# Designing an antibody against YerC/YecD

Our target is the TrpR-related protein YerC/YecD, from Bacillota.

Target sequence: MCAKRSGDPAIEQLLEAIIKLQSIEECYDFFEELTTPKELQALSQRLEVAKLLLNGNTYMEIEAETGASTAIISRVKRILHNGNGSYRLMLNRLEQQSQ

Starting antibody Fv, each chain numbered sequentially: VH: QVQLVQSGAEVKKPGSSVKVSCKASGGRLFFNPISWVRQAPGQGLEWMGWINPSNGRTNYAQKFQGRVIITADESSNTAYMELNSLKSEDTAVYYCAKPGIPLEPDPSGGSLGYSIIWGQGTMVTVSS VL: DIVLTQTPLSLPVSLGDQASISCRSSQSLVDSDGDSYLHWYLQKPGQSPKLLIYKASNRASGVPDRFSGSGSGTDFTLKISRVEAEDLGVYFCSQHVSSSTYTFGAGTKLELK

Structure prediction before any mutation:
């Protein structure tokens, strides 16, 4: 049973709004209003950390390239090991993207 | 699946320069760092340097510092390695290589997976 | 620079033998995550290197389980439990823990007696 995702309707509304974004320009505009600069930077840092971990980089290299703390890097590594594979899926899609 | 295709063999005179290309197909070359590695006939592998495409930074092996230039052109999905002031000792096969993105964790345990993609190699011969 | 020393430089075998190749590093290859950043490659004549083992002991995708790696820190071993004809070639160890630089061992040629 599970684990049905019976999420908060407000969270589902946010996710539906994100799915309706149609261009990088709409994404910039929406996230600029939705988030603080610090919040957006933290999200982008986690994605870059995930990419570098999957590339086989050391923690020292990742700290130098992203500014992420060891705690953040370790947390992302645990998610890459034990999570649902969404980081891997999205990073693979981004690599395969034309242009 | 990403593949790396390198430019053809070259014959050069001492003192000249060579520029080897590495073009990606099936994916973006510039998503990951790209390394250049060479191998003299009958010898081992020698790392020359890499380029990080996200910020354009390069890191060169000390032996090649001042003689090697690694560049990238996003519009053509191609990386380049230029080696200047060629000597006969620079006769080698030159490879480009980049990491892949593993789709699954390593099934045997506590590793995230790892893969690396190599170009086919480019023979550069330096002779008088 | 970190120096990787492989032994032996040549390893003659018969098909079906067990083979063992050593790689010794001049400095520890352990990063702060506790992993040793030592990799093993096989190169056949006229081909690009092929990754066999990464981070000392993990088999790369598609590599048969007759290949195993062990060791930590400075001393590493690659073993082949039963050598097959397709395993012949030159084996290299490599590292990239030091300052984003990479080095390779000189290689071990696995060849028939």
């Amino acid at each position: 049973m599970c684990a049905k995702r019976s999420g908060d309707p407000a969270i589902e509304q946010l996710l539906e709004a994100i799915i309706k974004l149609q261009s990088i320009e709409e994404c910039y505009d929406f996230f600029e209003e939705l988030t603080t600069p610090k919040e957006l930077q933290a999200l982008s840092q986690r994605l870059e950390v995930a990419k570098l971990l999957l590339n086989g980089n050391t923690y020292m290299e990742i700290e130098a390239e992203t500014g992420a703390s060891t705690a953040i890097i370790s947390r992302v590594k645990r998610i890459l090991h034990n999570g649902n594979g969404s980081y891997r899926l999205m990073l693979n899609r981004l690599e395969q993207q034309s242009q | 699946q990403v593949q790396l295709v390198q430019s053809g063999a070259e014959v050069k005179k001492p003192g000249s320069s060579v520029k080897v290309s590495c073009k990606a197909s099936g994916g973006r070359l510039f998503f990951n760092p790209i390394s250049w590695v060479r191998q003299a006939p009958g010898q081992g592998l020698e790392w020359m340097g890499w380029i990080n495409p996200s910020n354009g930074r390069t890191n060169y092996a000390q032996k090649f510092q001042g003689r090697v230039i690694i560049t990238a052109d996003e519009s053509s999905n191609t990386a380049y390695m230029e080696l200047n002031s060629l000597k006969s000792e620079d006769t080698a096969v030159y490879y480009c290589a980049k990491p892949g993105i593993p789709l699954e964790p390593d099934p045997s345990g506590g590793s995230l997976g790892y893969s690396i993609i190599w170009g086919q190699g480019t023979m550069v011969t330096v002779s008088s | 620079d970190i120096v990787l020393t492989q032994t032996p430089l040549s390893l003659p075998v018969s098909l079906g033998d067990q083979a063992s190749i050593s790689c010794r590093s001049s400095q520890s290859l352990v990063d702060s995550d506790g992993d040793s950043y030592l990799h093993w490659y096989l190169q056949k004549p006229g081909q690009s290197p092929k990754l066999l083992i990464y981070k000392a002991s993990n088999r790369a995708s598609g590599v048969p389980d007759r290949f195993s790696g062990s060791g930590s820190g400075t001393d590493f071993t690659l073993k082949i439990s039963r050598v097959e004809a397709e395993d012949l070639g030159v084996y290299f160890c490599s590292q990239h823990v030091s300052s984003s630089t990479y080095t390779f061992g000189a290689g071990t040629k696995l060849e028939l007696k």

Every structure and binding outcome here is computed, with no experiment behind it.

## H:P105Y

We begin with H:P105Y, and the predicted change in binding is essentially none. (H: and L: mark the antibody's heavy and light chains; unprefixed residues are the target's.) In CDR-H3, H:Pro105 rests against Arg88, and tyrosine does the same, so the larger ring seems to add little. The starting design remains the running best.

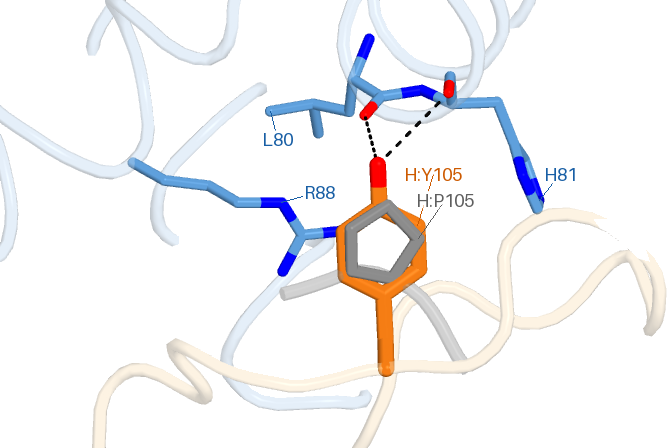
H:P105Y near Leu80, His81 and Arg88, with the old side chain gray, the new one orange and target residues blue. These views use one predicted model apiece and draw its polar contacts as dashes; some don't hold up in repeat predictions, and the text doesn't count them.

## H:R28T/H:L103Q

H:R28T/H:L103Q leaves predicted binding about the same, so we move on without it. In CDR-H1, H:Thr28 gives up arginine's hydrogen bond to the Leu94 backbone, but keeps the backbone pairing with Glu95 and extends it to Gln97. In CDR-H3, H:Gln103 only grazes Asn92, where leucine packs. Either both positions are tolerant, or their effects cancel.

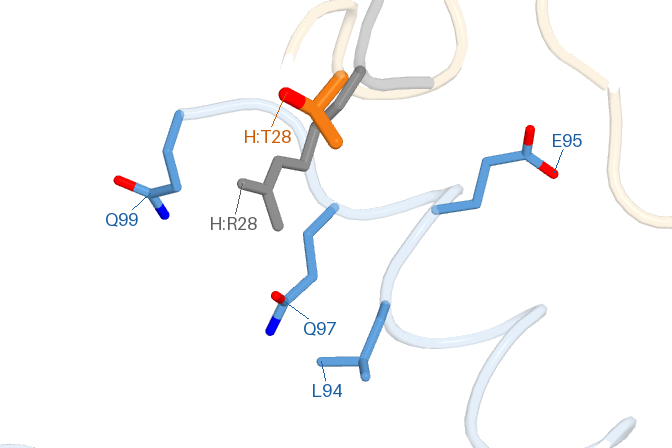
H:R28T beside Leu94, Glu95 and Gln97.

## H:N32D/L:S100Y

The way I see it, H:N32D/L:S100Y is a large loss for predicted binding. In the running best, H:Asn32 hydrogen-bonds to Asn55, while L:Ser100 in CDR-L3 brushes Glu61. The variant cannot be placed reliably on the target, so I can't say whether the new charge or the new bulk is responsible.

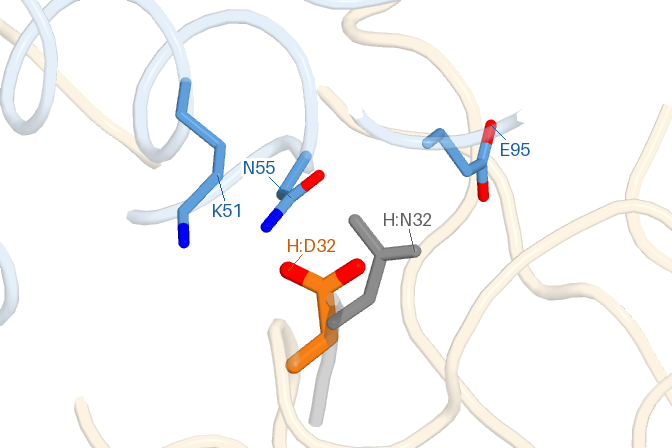
H:N32D overlaid on the earlier design's pose, near Lys51, Asn55 and Glu95.

## H:G100D/H:I101V

For H:G100D/H:I101V, the computed change in binding is a large decrease. Before this step, H:Gly100 lies just within reach of Leu54 and Asn55, and H:Ile101 leans on Leu54. Adding charge and trimming a side chain beside that leucine could spoil the fit, but we have no trustworthy pose to check.

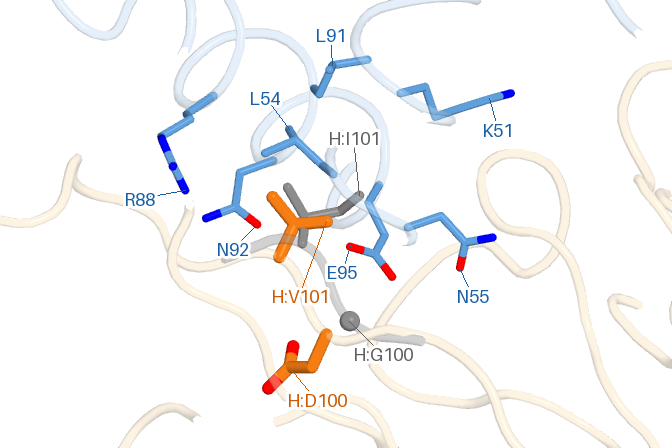
H:G100D/H:I101V with Leu54, Asn55 and neighboring target residues.

## H:N32P/L:Y37F

H:N32P/L:Y37F makes predicted binding much weaker. Proline lacks the amide that H:Asn32 offers Asn55, and phenylalanine removes the hydroxyl from a CDR-L1 ring lying against Asn57 and Thr58. Again the pose is uncertain. Both replacements of H:Asn32 accompany large losses, which is suggestive, though neither is tested alone.

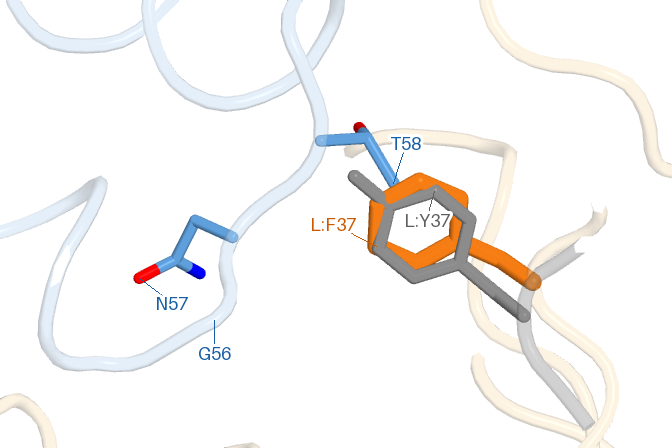
L:Y37F beside Gly56, Asn57 and Thr58.

## H:L112I

As I read it, H:L112I is a gain for predicted binding. H:Leu112, in CDR-H3, nestles among Leu53, Lys77, Leu80 and His81, with its backbone hydrogen-bonded to Arg88. Isoleucine keeps most of this but trades Lys77 for Leu54. Nearby, H:Ile101 picks up Leu91 and Glu95, and H:Pro105 reaches His81.

The two side chains are the same size, so I infer that branching nearer the backbone suits this leucine-rich patch. This becomes the running best.

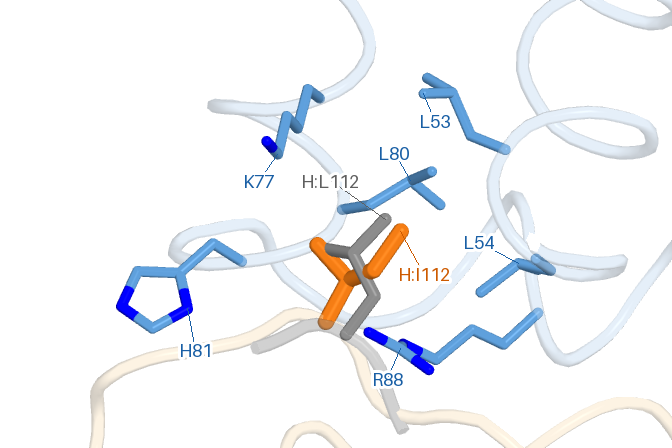
H:L112I among Leu53, Leu54, Lys77, Leu80, His81 and Arg88.

## H:P33R/L:D31E

For H:P33R/L:D31E, the predicted change in binding is an increase. H:Pro33 hardly reaches Asn55, whereas arginine forms salt bridges with Glu61 and Glu65, acids about a helical turn apart. In CDR-L1, L:Glu31 stays against Thr58 but loses aspartate's hydrogen bond to the Tyr59 backbone. Charge pairing is a plausible explanation, although this step doesn't separate the mutations. We carry both forward.

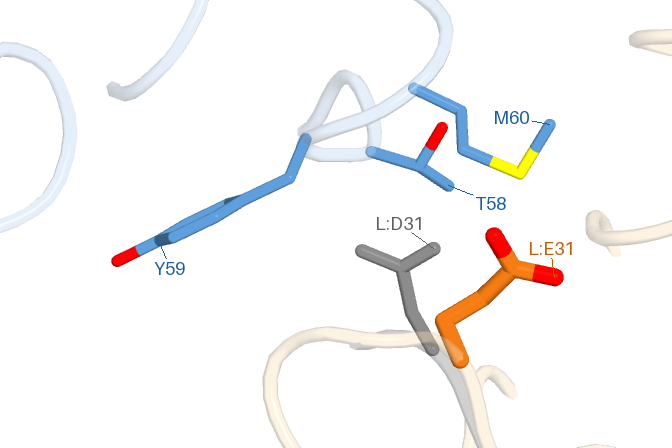
L:D31E beside Thr58, Tyr59 and Met60.

## H:K98T/H:E104R

H:K98T/H:E104R makes modelled binding weaker. Threonine cannot replace the salt bridge from H:Lys98 to Glu95. Further along CDR-H3, H:Arg104 loses the backbone hydrogen bond to Arg88 and brings like charges near each other. Either could hurt, and a salt bridge appearing between H:Arg57 and Glu65 doesn't compensate. We keep neither mutation.

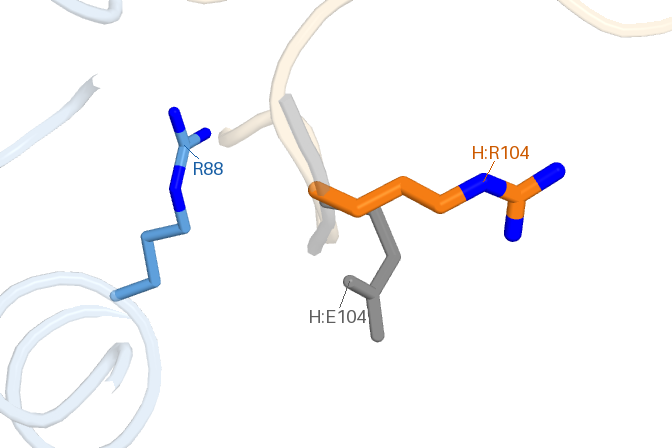
H:E104R beside Arg88.

## L:V97L

To my eye, L:V97L is a non-event for predicted binding. This CDR-L3 valine has no consistent target contact, and leucine merely skims Thr58 and Glu61, polar residues that probably offer it little. The running best stands.

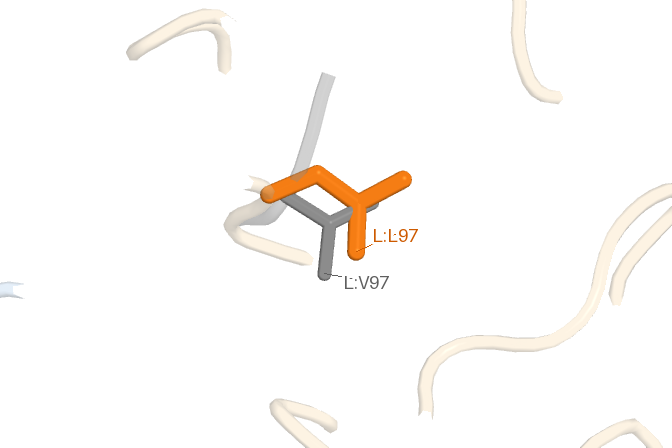
L:V97L, with no target residue close enough to be drawn.

## H:I101Y/H:P105T

For H:I101Y/H:P105T, the computed change in binding is a decrease. Where isoleucine touches Leu91 and Glu95, H:Tyr101 adds packing with Leu54 and Asn92, a hydrogen bond to Asn55 and a backbone bond to Asn92.

But look at the rest of the loop. H:Thr105 lets go of Arg88, H:Glu104 loses its backbone bond there, and H:Pro102 leaves Leu54. Richer contacts at one position may not pay for a poorer overall fit. We discard the pair.

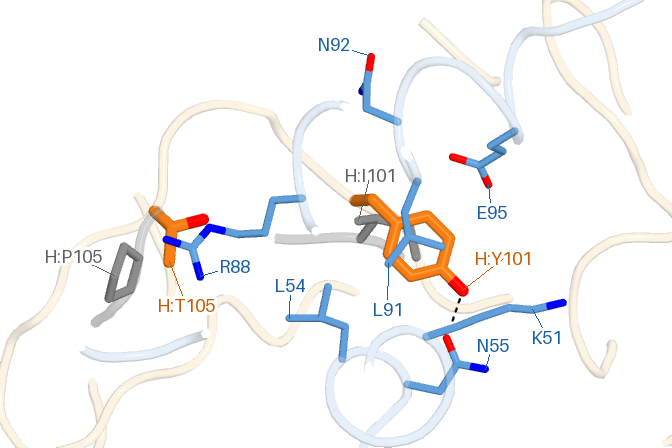
H:I101Y/H:P105T with Leu54, Asn55, Arg88, Leu91, Asn92 and Glu95.

## H:I112S

H:I112S makes predicted binding weaker. Serine preserves the backbone hydrogen bond to Arg88 but loses the packing against Leu53, Leu54, Leu80 and His81. Taken with the leucine comparison, this suggests that both hydrophobic bulk and shape matter here. Isoleucine stays.

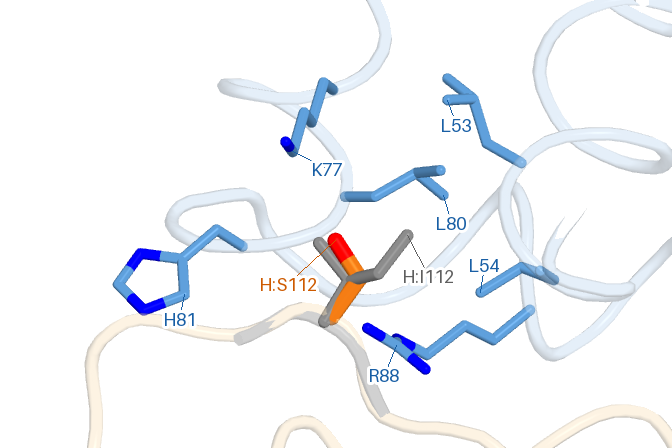
H:I112S among Leu53, Leu54, Lys77, Leu80, His81 and Arg88.

## H:S108D/H:S111E

The way I see it, H:S108D/H:S111E is a gain for predicted binding. H:Ser111 only brushes His81, while glutamate reaches Lys77 for a salt bridge, and neighboring H:Ile112 now packs against that lysine too. Neither H:Ser108 nor its replacement holds a steady contact.

Extra negative charge plausibly suits Lys77, which has the positive L:Lys55 nearby. Still, the result belongs to the pair, and both join the running best.

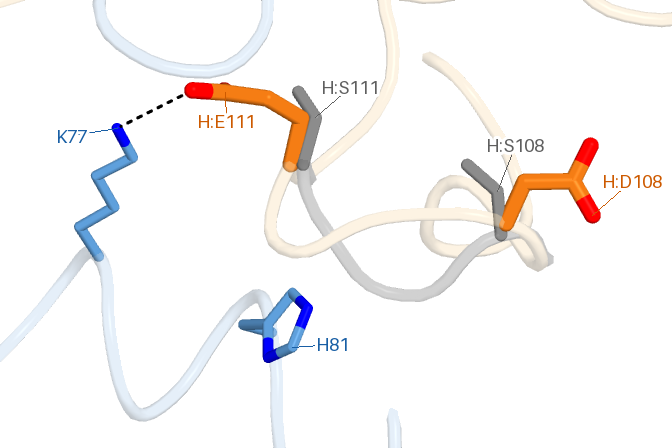
H:S108D/H:S111E near Lys77 and His81.

## H:G27Q/H:R28S

For H:G27Q/H:R28S, the expected change in binding is a decrease. H:Gln27 gains packing and a hydrogen bond with Glu95, which glycine scarcely meets. H:Ser28 keeps its backbone pairing but sheds arginine's packing against Glu95 and Gln97, and framework H:Val2 loses Glu95 as well.

The earlier threonine variant retains Glu95 packing and holds level, so lost packing may be the cost here. We leave this pair behind.

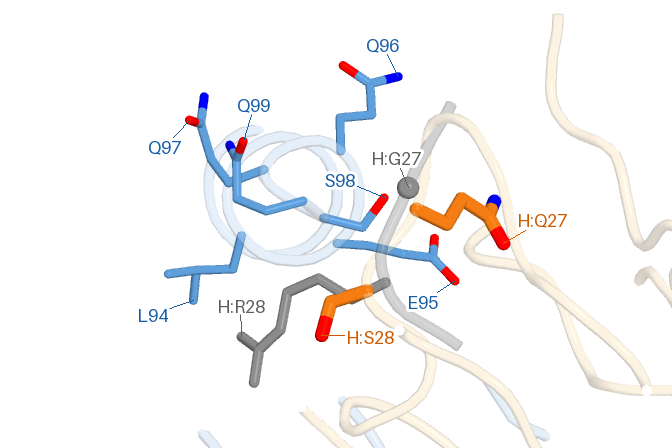
H:G27Q/H:R28S along the target stretch from Leu94 to Gln99.

## H:G26T/L:D35N

H:G26T/L:D35N makes predicted binding far weaker. H:Thr26 loses glycine's faint touch on Gln96, and neutralizing L:Asp35 removes its salt bridge to Lys77. In CDR-H3, H:Pro102 also parts from Leu54 and Arg88, and H:Pro105 from His81. The bridge may help seat the wider interface, though I can't exclude an effect of replacing glycine. Neither mutation is kept.

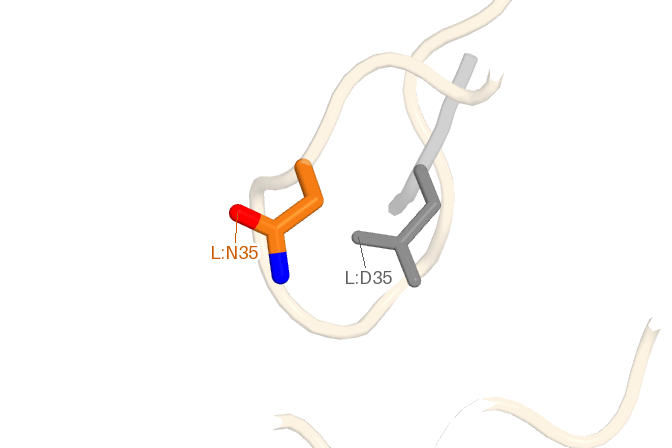
L:D35N, with the old binder overlaid on the new pose and no target residue near enough to draw.

## H:I101Q/L:E31Y

I read H:I101Q/L:E31Y as a large loss for predicted binding. In the running best, H:Ile101 now lies against Asn92, and L:Glu31 against Thr58. One mutation makes a hydrophobic side chain polar, and the other swaps an acid for a bulky ring. No dependable pose emerges, so contacts can't explain the loss, and we drop both.

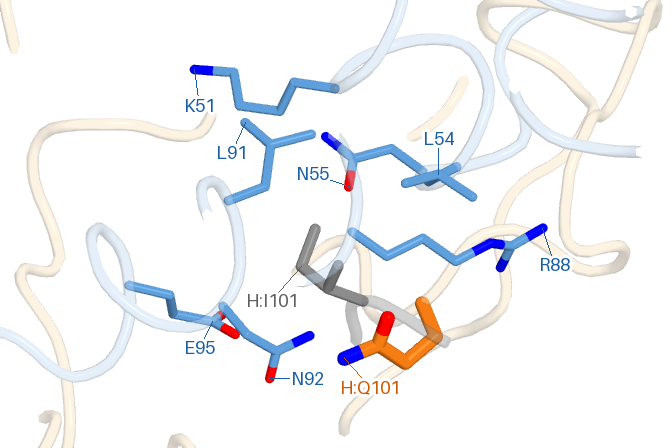
H:I101Q overlaid on the earlier design's pose, near Leu54, Leu91, Asn92 and Glu95.

## H:F31W/H:Y114K

For H:F31W/H:Y114K, the predicted change in binding is a large decrease. H:Phe31 fits among Lys51, Leu91, Leu94 and Glu95. Tryptophan keeps the backbone bond to Lys51 and hydrogen-bonds to the Leu94 backbone, but packs only against Leu94. H:Lys114 barely reaches Asn55 and Gly56, which tyrosine covers, and CDR-H3 loses contacts with Leu54, His81 and Arg88. Either original ring may matter for fit, and both stay.

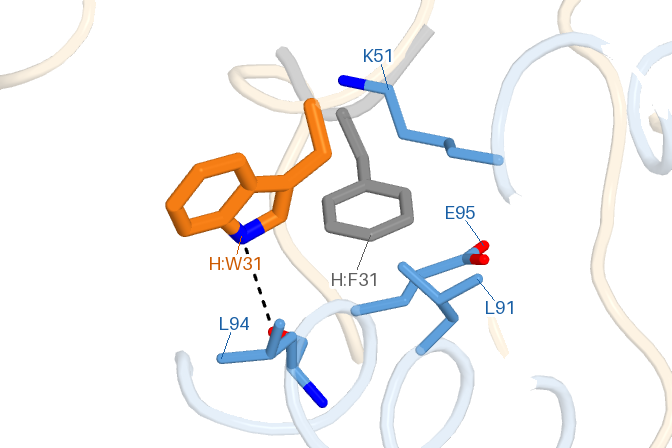
H:F31W among Lys51, Leu91, Leu94 and Glu95.

## What this target wants

The overall best carries H:P33R/H:S108D/H:S111E/H:I112 as its heavy-chain features, with H:Ile112 coming from H:L112I, together with L:D31E. Its interface is confidently modelled, and its predicted binding is far better than the starting design's.

Final sequence: VH: QVQLVQSGAEVKKPGSSVKVSCKASGGRLFFNRISWVRQAPGQGLEWMGWINPSNGRTNYAQKFQGRVIITADESSNTAYMELNSLKSEDTAVYYCAKPGIPLEPDPDGGEIGYSIIWGQGTMVTVSS VL: DIVLTQTPLSLPVSLGDQASISCRSSQSLVESDGDSYLHWYLQKPGQSPKLLIYKASNRASGVPDRFSGSGSGTDFTLKISRVEAEDLGVYFCSQHVSSSTYTFGAGTKLELK

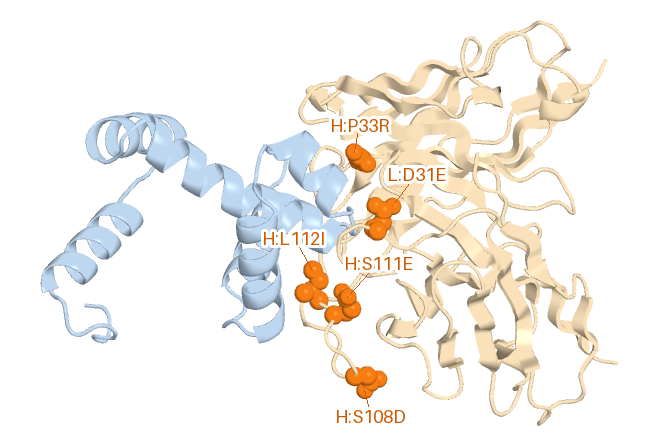
The final complex, with the target pale blue, the binder pale orange and side chains that differ from the start as orange spheres.

The predictions favor a branched hydrophobic side chain, H:Ile112, against Leu53, Leu54 and Leu80. That is our cleanest lesson, because single mutations support it.

Paired mutations point toward complementary charges: H:Arg33 facing Glu61 and Glu65, H:Lys98 facing Glu95, and H:Glu111 and L:Asp35 facing Lys77. They also favor keeping the aromatic H:Phe31 and H:Tyr114, the H:Asn32 amide at Asn55, packing like that of H:Arg28 on Glu95, and a CDR-H3 backbone that hydrogen-bonds to Arg88.

Finally, the predictions argue against removing those charges, making H:Ile112 small and polar, or disturbing H:Gly100 and H:Ile101. Be wary, too, of any new hydrogen bond that costs the surrounding loop its packing.